# Helix Replacements at the Cys-Pro-Pro-Cys Face of a Nematode Disulfide Reductase

A cysteine sets this site apart: it opens a Cys-Pro-Pro-Cys motif, the redox-active signature of thioredoxin-like proteins. The target is a protein-disulfide reductase from Nematoda, possibly a single domain of it. The binder is a 66-residue, three-helix miniprotein. No measured binding data enter this account; structures and outcomes alike are computed, and whether any design binds is unknown.

Target sequence: MAEKLKGKTLMKVANGQSSKVNASEHLKNKVVALYFSAHWCPPCRSFTPVLKDFYEEVGDKDFEVIFVSFDRSEADLATYLNEAHGDWCYLPFGDPLIRELSELYNVQGIPALVVINPAGEVVTNNGRAEVMGQMSIPPSEVLKKWKADCGI

Starting binder sequence: DEEERRRRRWRERRRERFLPILEEMERNGVSSFRRLRSGVDDDAGFEAAYRRLLELYDRWDELFQQ

Predicted structure:
Amino acid sequence: MAEKLKGKTLMKVANGQSSKVNASEHLKNKVVALYFSAHWCPPCRSFTPVLKDFYEEVGDKDFEVIFVSFDRSEADLATYLNEAHGDWCYLPFGDPLIRELSELYNVQGIPALVVINPAGEVVTNNGRAEVMGQMSIPPSEVLKKWKADCGI
Amino acid sequence: DEEERRRRRWRERRRERFLPILEEMERNGVSSFRRLRSGVDDDAGFEAAYRRLLELYDRWDELFQQ
Repeated sequence: MAEKLKGKTLMKVANGQSSKVNASEHLKNKVVALYFSAHWCPPCRSFTPVLKDFYEEVGDKDFEVIFVSFDRSEADLATYLNEAHGDWCYLPFGDPLIRELSELYNVQGIPALVVINPAGEVVTNNGRAEVMGQMSIPPSEVLKKWKADCGI
Repeated sequence: DEEERRRRRWRERRRERFLPILEEMERNGVSSFRRLRSGVDDDAGFEAAYRRLLELYDRWDELFQQ
């Protein structure tokens, strides 16, 4: 996993409720997609439902999404989660990891989907385009490719 | 067969997302694709329209990051 995430606590949505999970245990042996996004961003609002469809299709056994919010208030982050996001992980508003991860992975704009392996190395910086992909390429094939690139 | 059912299900999901993406783009001043939704009844025609949508989505993203 990424060194910055080691020993950290993430929020995880399950059945419409948030709970805390240990990042080291929860992300173990998974492909992780860092989703940099904000509710004020119109392209983000269009992409989030597509990512949710992707996530629901592949499940979270081998794969996890971490929403890294650039929202400007806790209320805006909560609104975005409730309106559009899947039952994945997120960083709470104000978490220093938000800036730390965006700097570590050199995120220049949003929406951005940075896919990393269990060691925290980048599999692709182009995950948004790969998720949106061609109509005939299902999410399971995309995840299979990412897992192959991860060595798992 | 399960793989074919997955492909059909995913294609239908993409169809469901097409119009909402166009509407969001129109709300933000990107309006050149309104006609793409008309008369696209077969899978090949819709797939071509979806590719065009993705090309403009990529340009839309660039326009908002400047």

The motif spans target residues Cys41 to Cys44. Around it lie prolines (Pro42, Pro43, Pro138), the exposed Met135 and charged residues such as Asp53, Glu57, Arg128 and Glu141. Binder helices 1 and 3 cover this surface. Each variant below is compared with the baseline, the best design so far.

## 1. R11D and F46M

The replacements R11D (helix 1) and F46M (helix 3) are together predicted to be strongly unfavorable for binding. In the baseline, binder Arg11 and Phe46 both lie against target Met135. The variant gives no reliable pose, so its new contacts cannot be read. A short, acidic Asp11 probably covers Met135 less well than arginine, but the two effects are not separated. The baseline stays as it was.

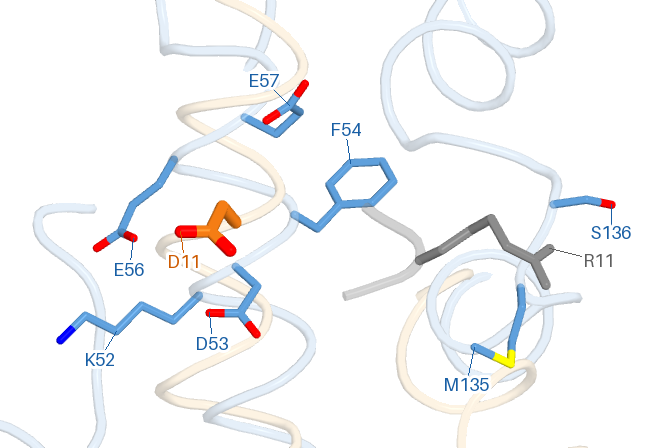
Close-up of R11D laid onto the earlier design's pose, with the old side chain gray, the new one orange and target residues, among them Asp53, Met135 and Ser136, blue. Dashes in these pictures mark polar contacts in a single prediction; some don't hold up in repeat predictions, and the text doesn't count them.

## 2. E47V and Y50L

When E47V and Y50L are put into helix 3 of the binder, predicted affinity for the target falls sharply. Binder Glu47 and Tyr50 both touch target Met135, and the Tyr50 side chain also hydrogen-bonds to the backbone of Met132. Leucine cannot make that bond, which may contribute to the loss. The variant's own pose is too uncertain to show more, and the baseline is kept.

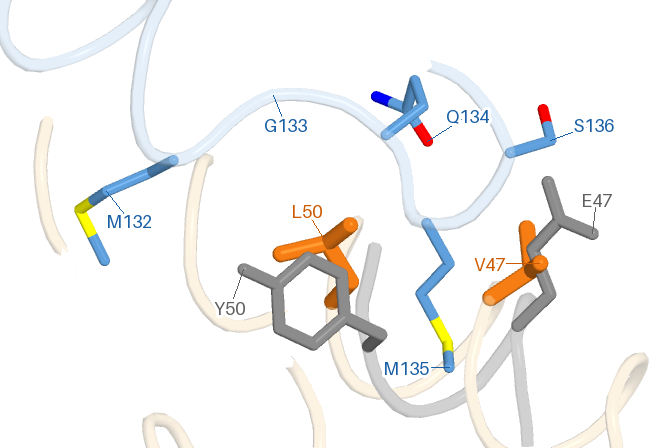
Close-up of Y50L and E47V laid onto the earlier design's pose, with target residues Met132 to Ser136.

## 3. Q65N

The Q65N variant, modelled in complex with the target, is seemingly a much stronger binder. Near the end of helix 3, Asn65 keeps both contacts of Gln65: packing on target Gly109 and a side-chain hydrogen bond to the backbone of Ile110. Elsewhere, binder Phe64 gains contact with target Trp40 and Cys41, while Trp60 loses Ser46. The shorter amide may let Phe64 settle more closely, though the contacts do not fully explain so large a gain. Q65N enters the baseline.

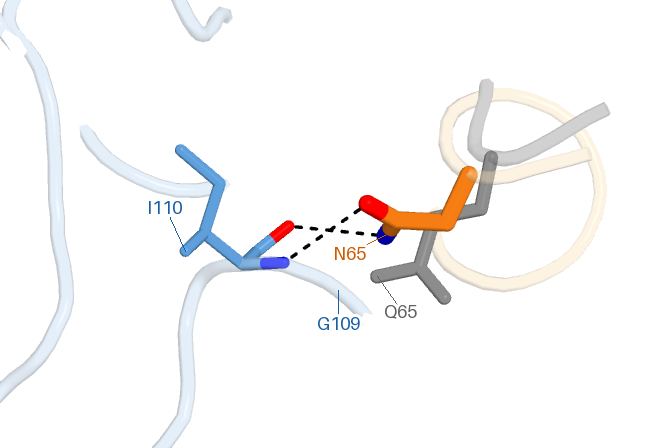
Close-up of Q65N beside target residues Gly109 and Ile110.

## 4. E3R and D61E

The pair E3R (helix 1) and D61E (helix 3) is predicted to be favorable for binding. Binder Glu3 sits near target Glu141, a like charge; Arg3 forms a salt bridge with it instead. Glu61 keeps the salt bridge that Asp61 makes with target Arg128 and adds contact with Pro111. Replacing repulsion with attraction at position 3 plausibly helps, but the pair is not dissected. Both replacements join the baseline.

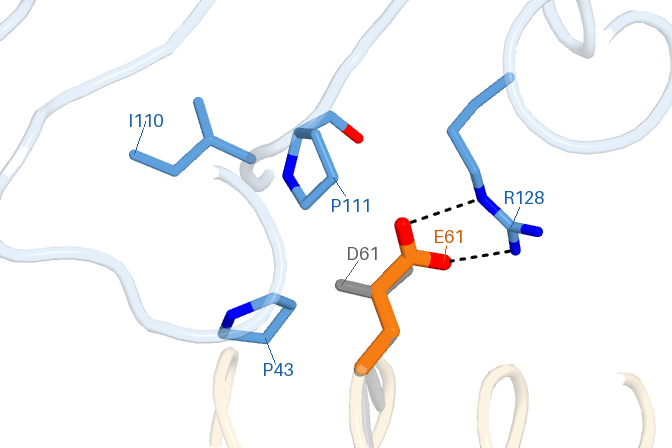
Close-up of D61E with target residues Pro43, Ile110, Pro111 and Arg128.

## 5. W10L

When W10L is put into helix 1 of the binder, predicted affinity for the target falls sharply. Binder Trp10 rests on target Asp53, Pro138 and Pro139; Leu10 holds no steady contact, and the whole pose shifts. Binder Arg7 loses its links to Ser136 and Glu141, and Arg9 its salt bridge with Glu57. With only one change made, the loss traces to this position, probably because leucine lacks tryptophan's broad aromatic surface. The baseline is unchanged.

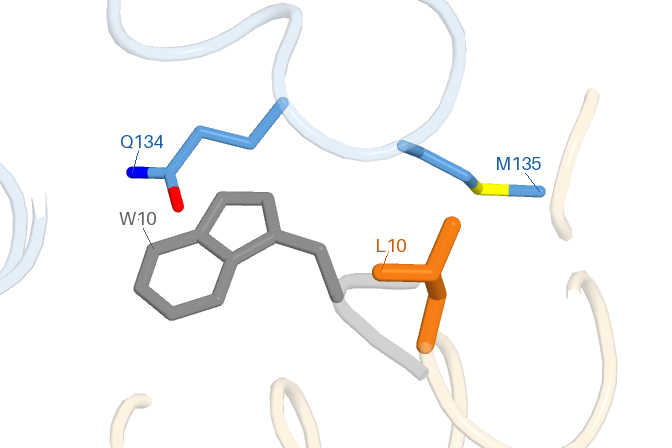
Close-up of W10L, with the old binder laid onto the new pose, near target residues Gln134 and Met135.

## 6. R3K and Y50L

The variant carrying R3K (helix 1) and Y50L (helix 3), modelled in complex with the target, is seemingly a weaker binder. Lys3 keeps the positive charge but makes only marginal contact with target Glu141, where Arg3 forms a salt bridge. Leu50 still packs on Met135 but loses the hydrogen bond to the Met132 backbone. Losing these polar contacts may account for the drop, in shares that remain unknown. Neither replacement is carried forward.

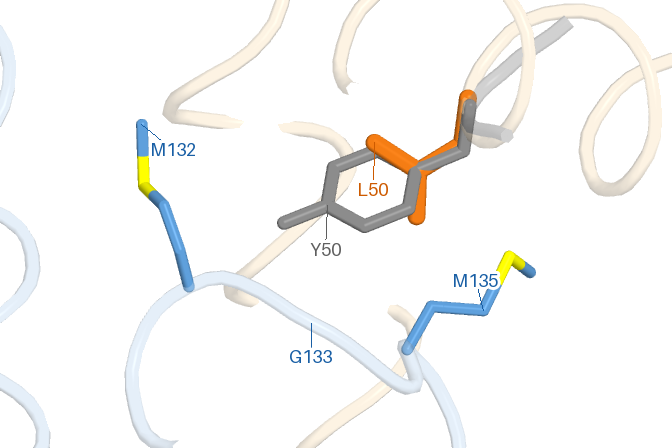
Close-up of Y50L with target residues Met132, Gly133 and Met135.

## 7. W10F and Y57R

W10F (helix 1) and Y57R (helix 3) are together predicted to be strongly unfavorable for binding. Binder Trp10 covers target Asp53 and the prolines 138 and 139. Tyr57 packs on Pro43, Arg128 and Met132, and its side chain hydrogen-bonds to the Pro43 backbone. The variant has no trustworthy pose. Arg57 would bring positive charge close to target Arg128, a likely source of repulsion, but the part played by Phe10 is unresolved. The baseline stands.

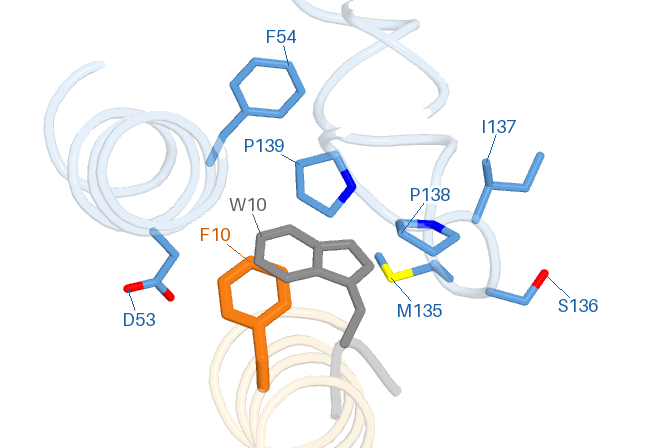
Close-up of W10F with target residues including Asp53, Phe54, Met135, Pro138 and Pro139.

## 8. E24V and Y57R

When E24V (helix 1) and Y57R (helix 3) are put into the binder, predicted affinity for the target falls sharply. Binder Glu24 touches target Pro42 and forms a salt bridge with Arg45; uncharged valine cannot form that bridge. Tyr57 is again exchanged for a charged arginine near Arg128. Either change could be costly, and without a dependable pose they cannot be told apart. The baseline is retained.

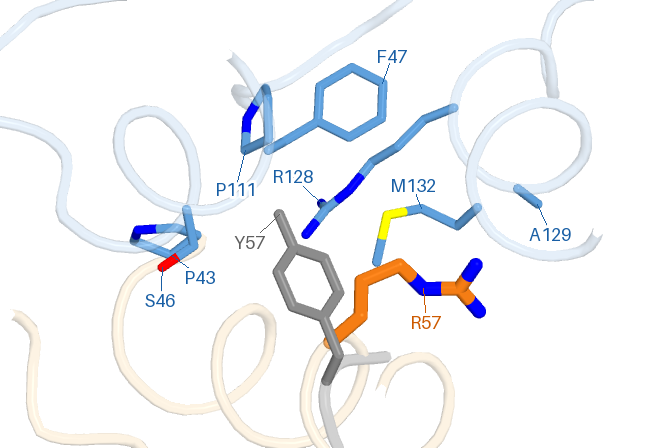
Close-up of Y57R with target residues including Pro43, Ser46, Arg128 and Met132.

## 9. W10K, Y57V, W60Y and F64I

The variant with W10K (helix 1) and Y57V, W60Y and F64I (helix 3), modelled in complex with the target, is seemingly a much weaker binder. In the baseline, Trp60 packs on target Pro42 and Pro43, and Phe64 on those prolines plus Trp40 and Cys41. Three of the four replacements remove an aromatic ring, which probably thins the cover over this largely nonpolar surface. The model settles on no clear pose, and no single change can be blamed. All four are dropped.

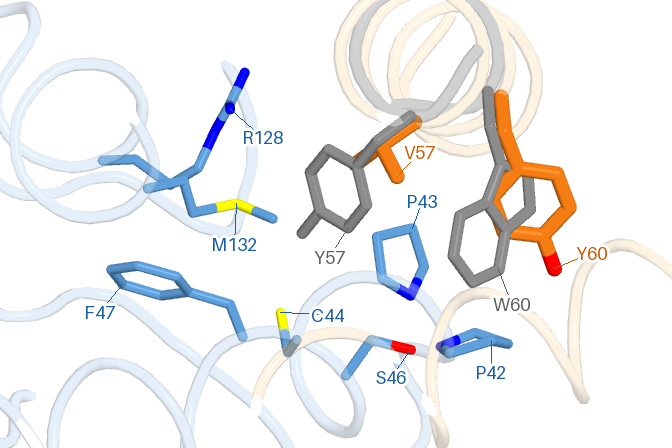
Close-up of Y57V and W60Y laid onto the earlier design's pose, with target residues including Pro42, Pro43, Arg128 and Met132.

## 10. R6E, R13K, D58E and W60F

R6E and R13K (helix 1) with D58E and W60F (helix 3) are together predicted to be favorable for binding. Glu6 lies near target Glu57, a like charge, yet its side chain hydrogen-bonds to Ser140 and to that residue's backbone; Arg6 makes only fleeting contacts. Lys13 packs on Asp53, and Phe60 keeps Trp60's contacts with Pro42 and Pro43. Glu58, by contrast, nearly loses Arg128. The new polar contacts at Ser140 may outweigh the nearby like charge, but the four effects are not separated. All four join the baseline.

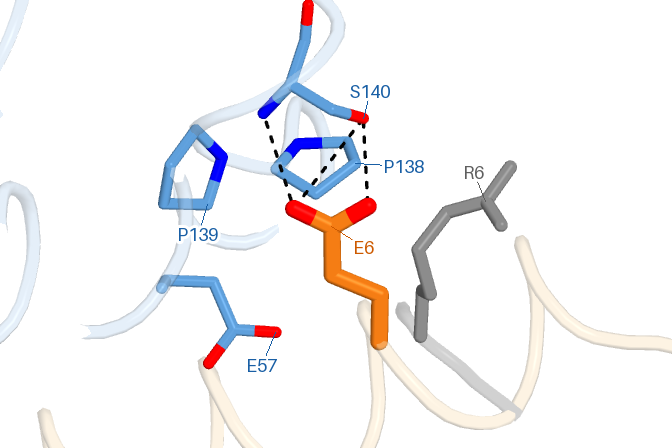
Close-up of R6E with target residues Glu57, Pro138, Pro139 and Ser140.

## 11. S32G and F64M

When S32G (a loop) and F64M (helix 3) are put into the binder, predicted affinity for the target falls sharply. Binder Ser32 has no steady target contact, whereas Phe64 packs on target Trp40, Cys41, Pro42 and Pro43. Methionine is nonpolar but not aromatic, so it may replace the ring poorly. The pose is unreliable, and glycine's effect on the loop cannot be excluded. The baseline holds.

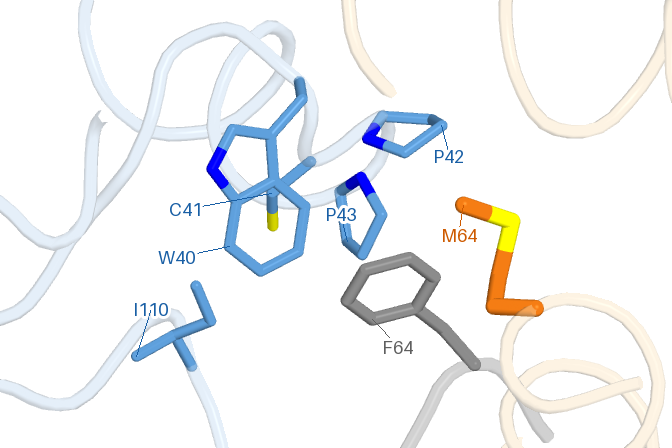
Close-up of F64M laid onto the earlier design's pose, with target residues Trp40 to Pro43 and Ile110.

## 12. R7F, L54T, E61D and F64R

The variant with R7F (helix 1) and L54T, E61D and F64R (helix 3), modelled in complex with the target, is seemingly a much weaker binder. Binder Arg7 hydrogen-bonds through its side chain to the Ser136 backbone and packs on Pro138; Leu54 packs on Met132 and Gly133. Glu61 reaches Pro111 and Arg128, and Phe64 covers the motif. Phenylalanine cannot replace Arg7's hydrogen bond, one likely cost among several. No firm pose emerges, and the baseline remains.

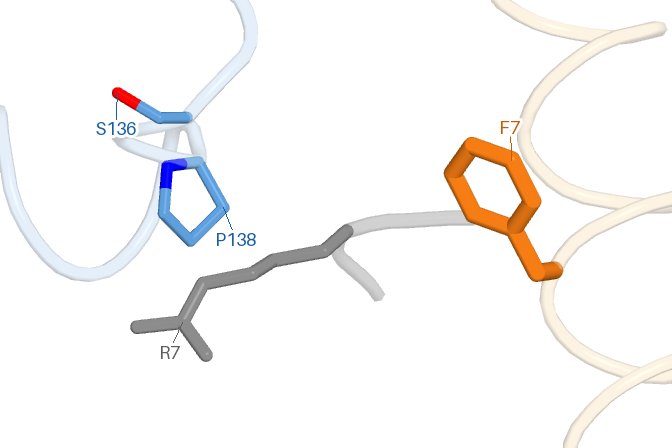
Close-up of R7F laid onto the earlier design's pose, with target residues Ser136 and Pro138.

## 13. R14K and E58Q

R14K (helix 1) and E58Q (helix 3) are together predicted to be neutral for binding. Lys14 gives up Arg14's contact with target Val50 and salt bridge with Asp53, but its side chain hydrogen-bonds to the backbone of Met132, Gly133 and Gln134. Gln58 hydrogen-bonds to Arg128, which Glu58 scarcely reaches. Gains and losses seem to balance. With no predicted advantage, the pair is not carried forward.

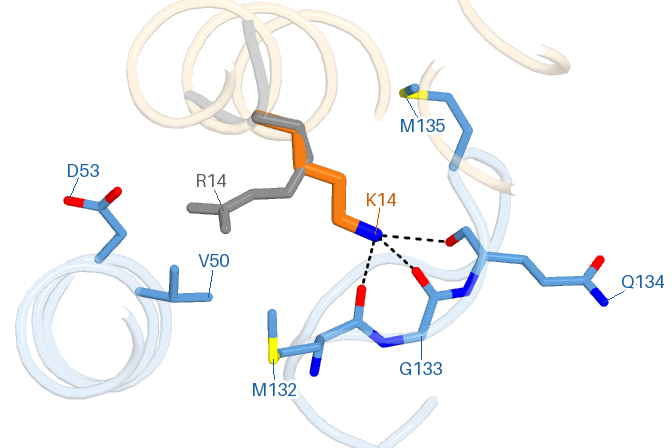
Close-up of R14K with target residues including Val50, Asp53, Met132 and Met135.

## 14. W10L and G39A

When W10L (helix 1) and G39A (helix 2) are put into the binder, predicted affinity for the target falls sharply. Binder Trp10 now spans target Asp53, Phe54, Met135, Pro138 and Pro139, while Gly39 has no steady contact. The pose cannot be trusted, but the outcome matches that of W10L alone, so the lost aromatic surface is probably a major cause. The baseline is unaltered.

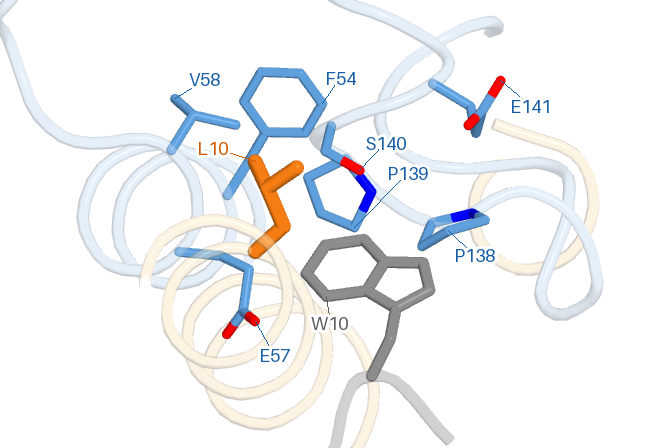
Close-up of W10L laid onto the earlier design's pose, with target residues including Phe54, Pro138, Pro139 and Glu141.

## 15. R3E, E6R, N28H and L54V

The variant with R3E, E6R and N28H (helix 1) and L54V (helix 3), modelled in complex with the target, is seemingly a weaker binder. Glu3 faces target Glu141 as a like charge, and Arg6 keeps Pro138 but loses the hydrogen bonds at Ser140. His28 still packs on Pro42; the smaller Val54 hardly reaches Met132 and Gly133. Renewed repulsion at Glu141 is one probable contributor among the four. None is kept.

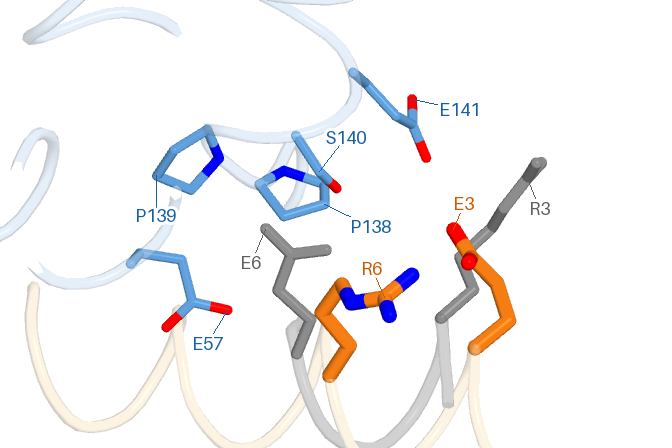
Close-up of E6R and R3E with target residues Glu57, Pro138, Pro139, Ser140 and Glu141.

## 16. R11K, I21V, E47K and Y57F

R11K and I21V (helix 1) with E47K and Y57F (helix 3) are together predicted to be strongly unfavorable for binding. Binder Arg11 and Glu47 flank target Met135, Ile21 touches Ser46, and Tyr57 bonds to the Pro43 backbone. Phe57 keeps the ring but lacks the hydroxyl, so that hydrogen bond is probably lost. The pose is again undefined, and the contacts cannot rank the four changes. The baseline stands.

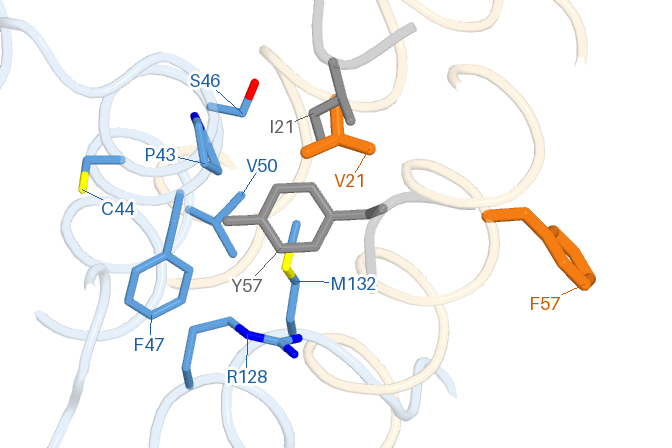
Close-up of Y57F and I21V laid onto the earlier design's pose, with target residues including Pro43, Ser46, Val50 and Arg128.

## The Final Design

The overall best is the baseline established with R6E, R13K, D58E and W60F, which also carries Q65N, E3R and D61E. It is predicted to bind far better than the starting design.

Final binder sequence: DERERERRRWREKRRERFLPILEEMERNGVSSFRRLRSGVDDDAGFEAAYRRLLELYERFEELFNQ

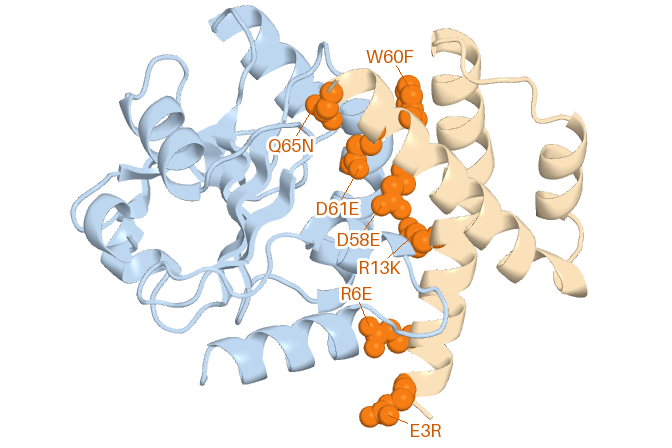
The whole final complex, target pale blue and binder pale orange, with side chains that differ from the start as orange spheres.

## What This Target Wants from a Binder

The predictions favor a broad aromatic side chain at binder position 10, against target Asp53, Pro138 and Pro139. Tryptophan is the best supported choice: W10L fails alone, and leucine, phenylalanine and lysine all appear in failed combinations. They also favor phenylalanine at 64 over the Cys-Pro-Pro-Cys motif and tyrosine at 57 beside Pro43, though every test there came with other changes. Position 60 accepts phenylalanine within an improved set.

Polar partners matter at the edges. Asparagine at 65 is the only gain isolated to one replacement. Arginine at 3 suits Glu141, glutamate at 61 suits Arg128, and glutamate at 6 can use Ser140; these rest on combined changes. Tyrosine at 50 and leucine at 54 appear worth keeping, with the same reservation. At 14, lysine seems as acceptable as arginine.

The predictions advise against acidic residues facing Glu141, positive charge at 57 near Arg128, and small or nonaromatic substitutes at 10 and 64.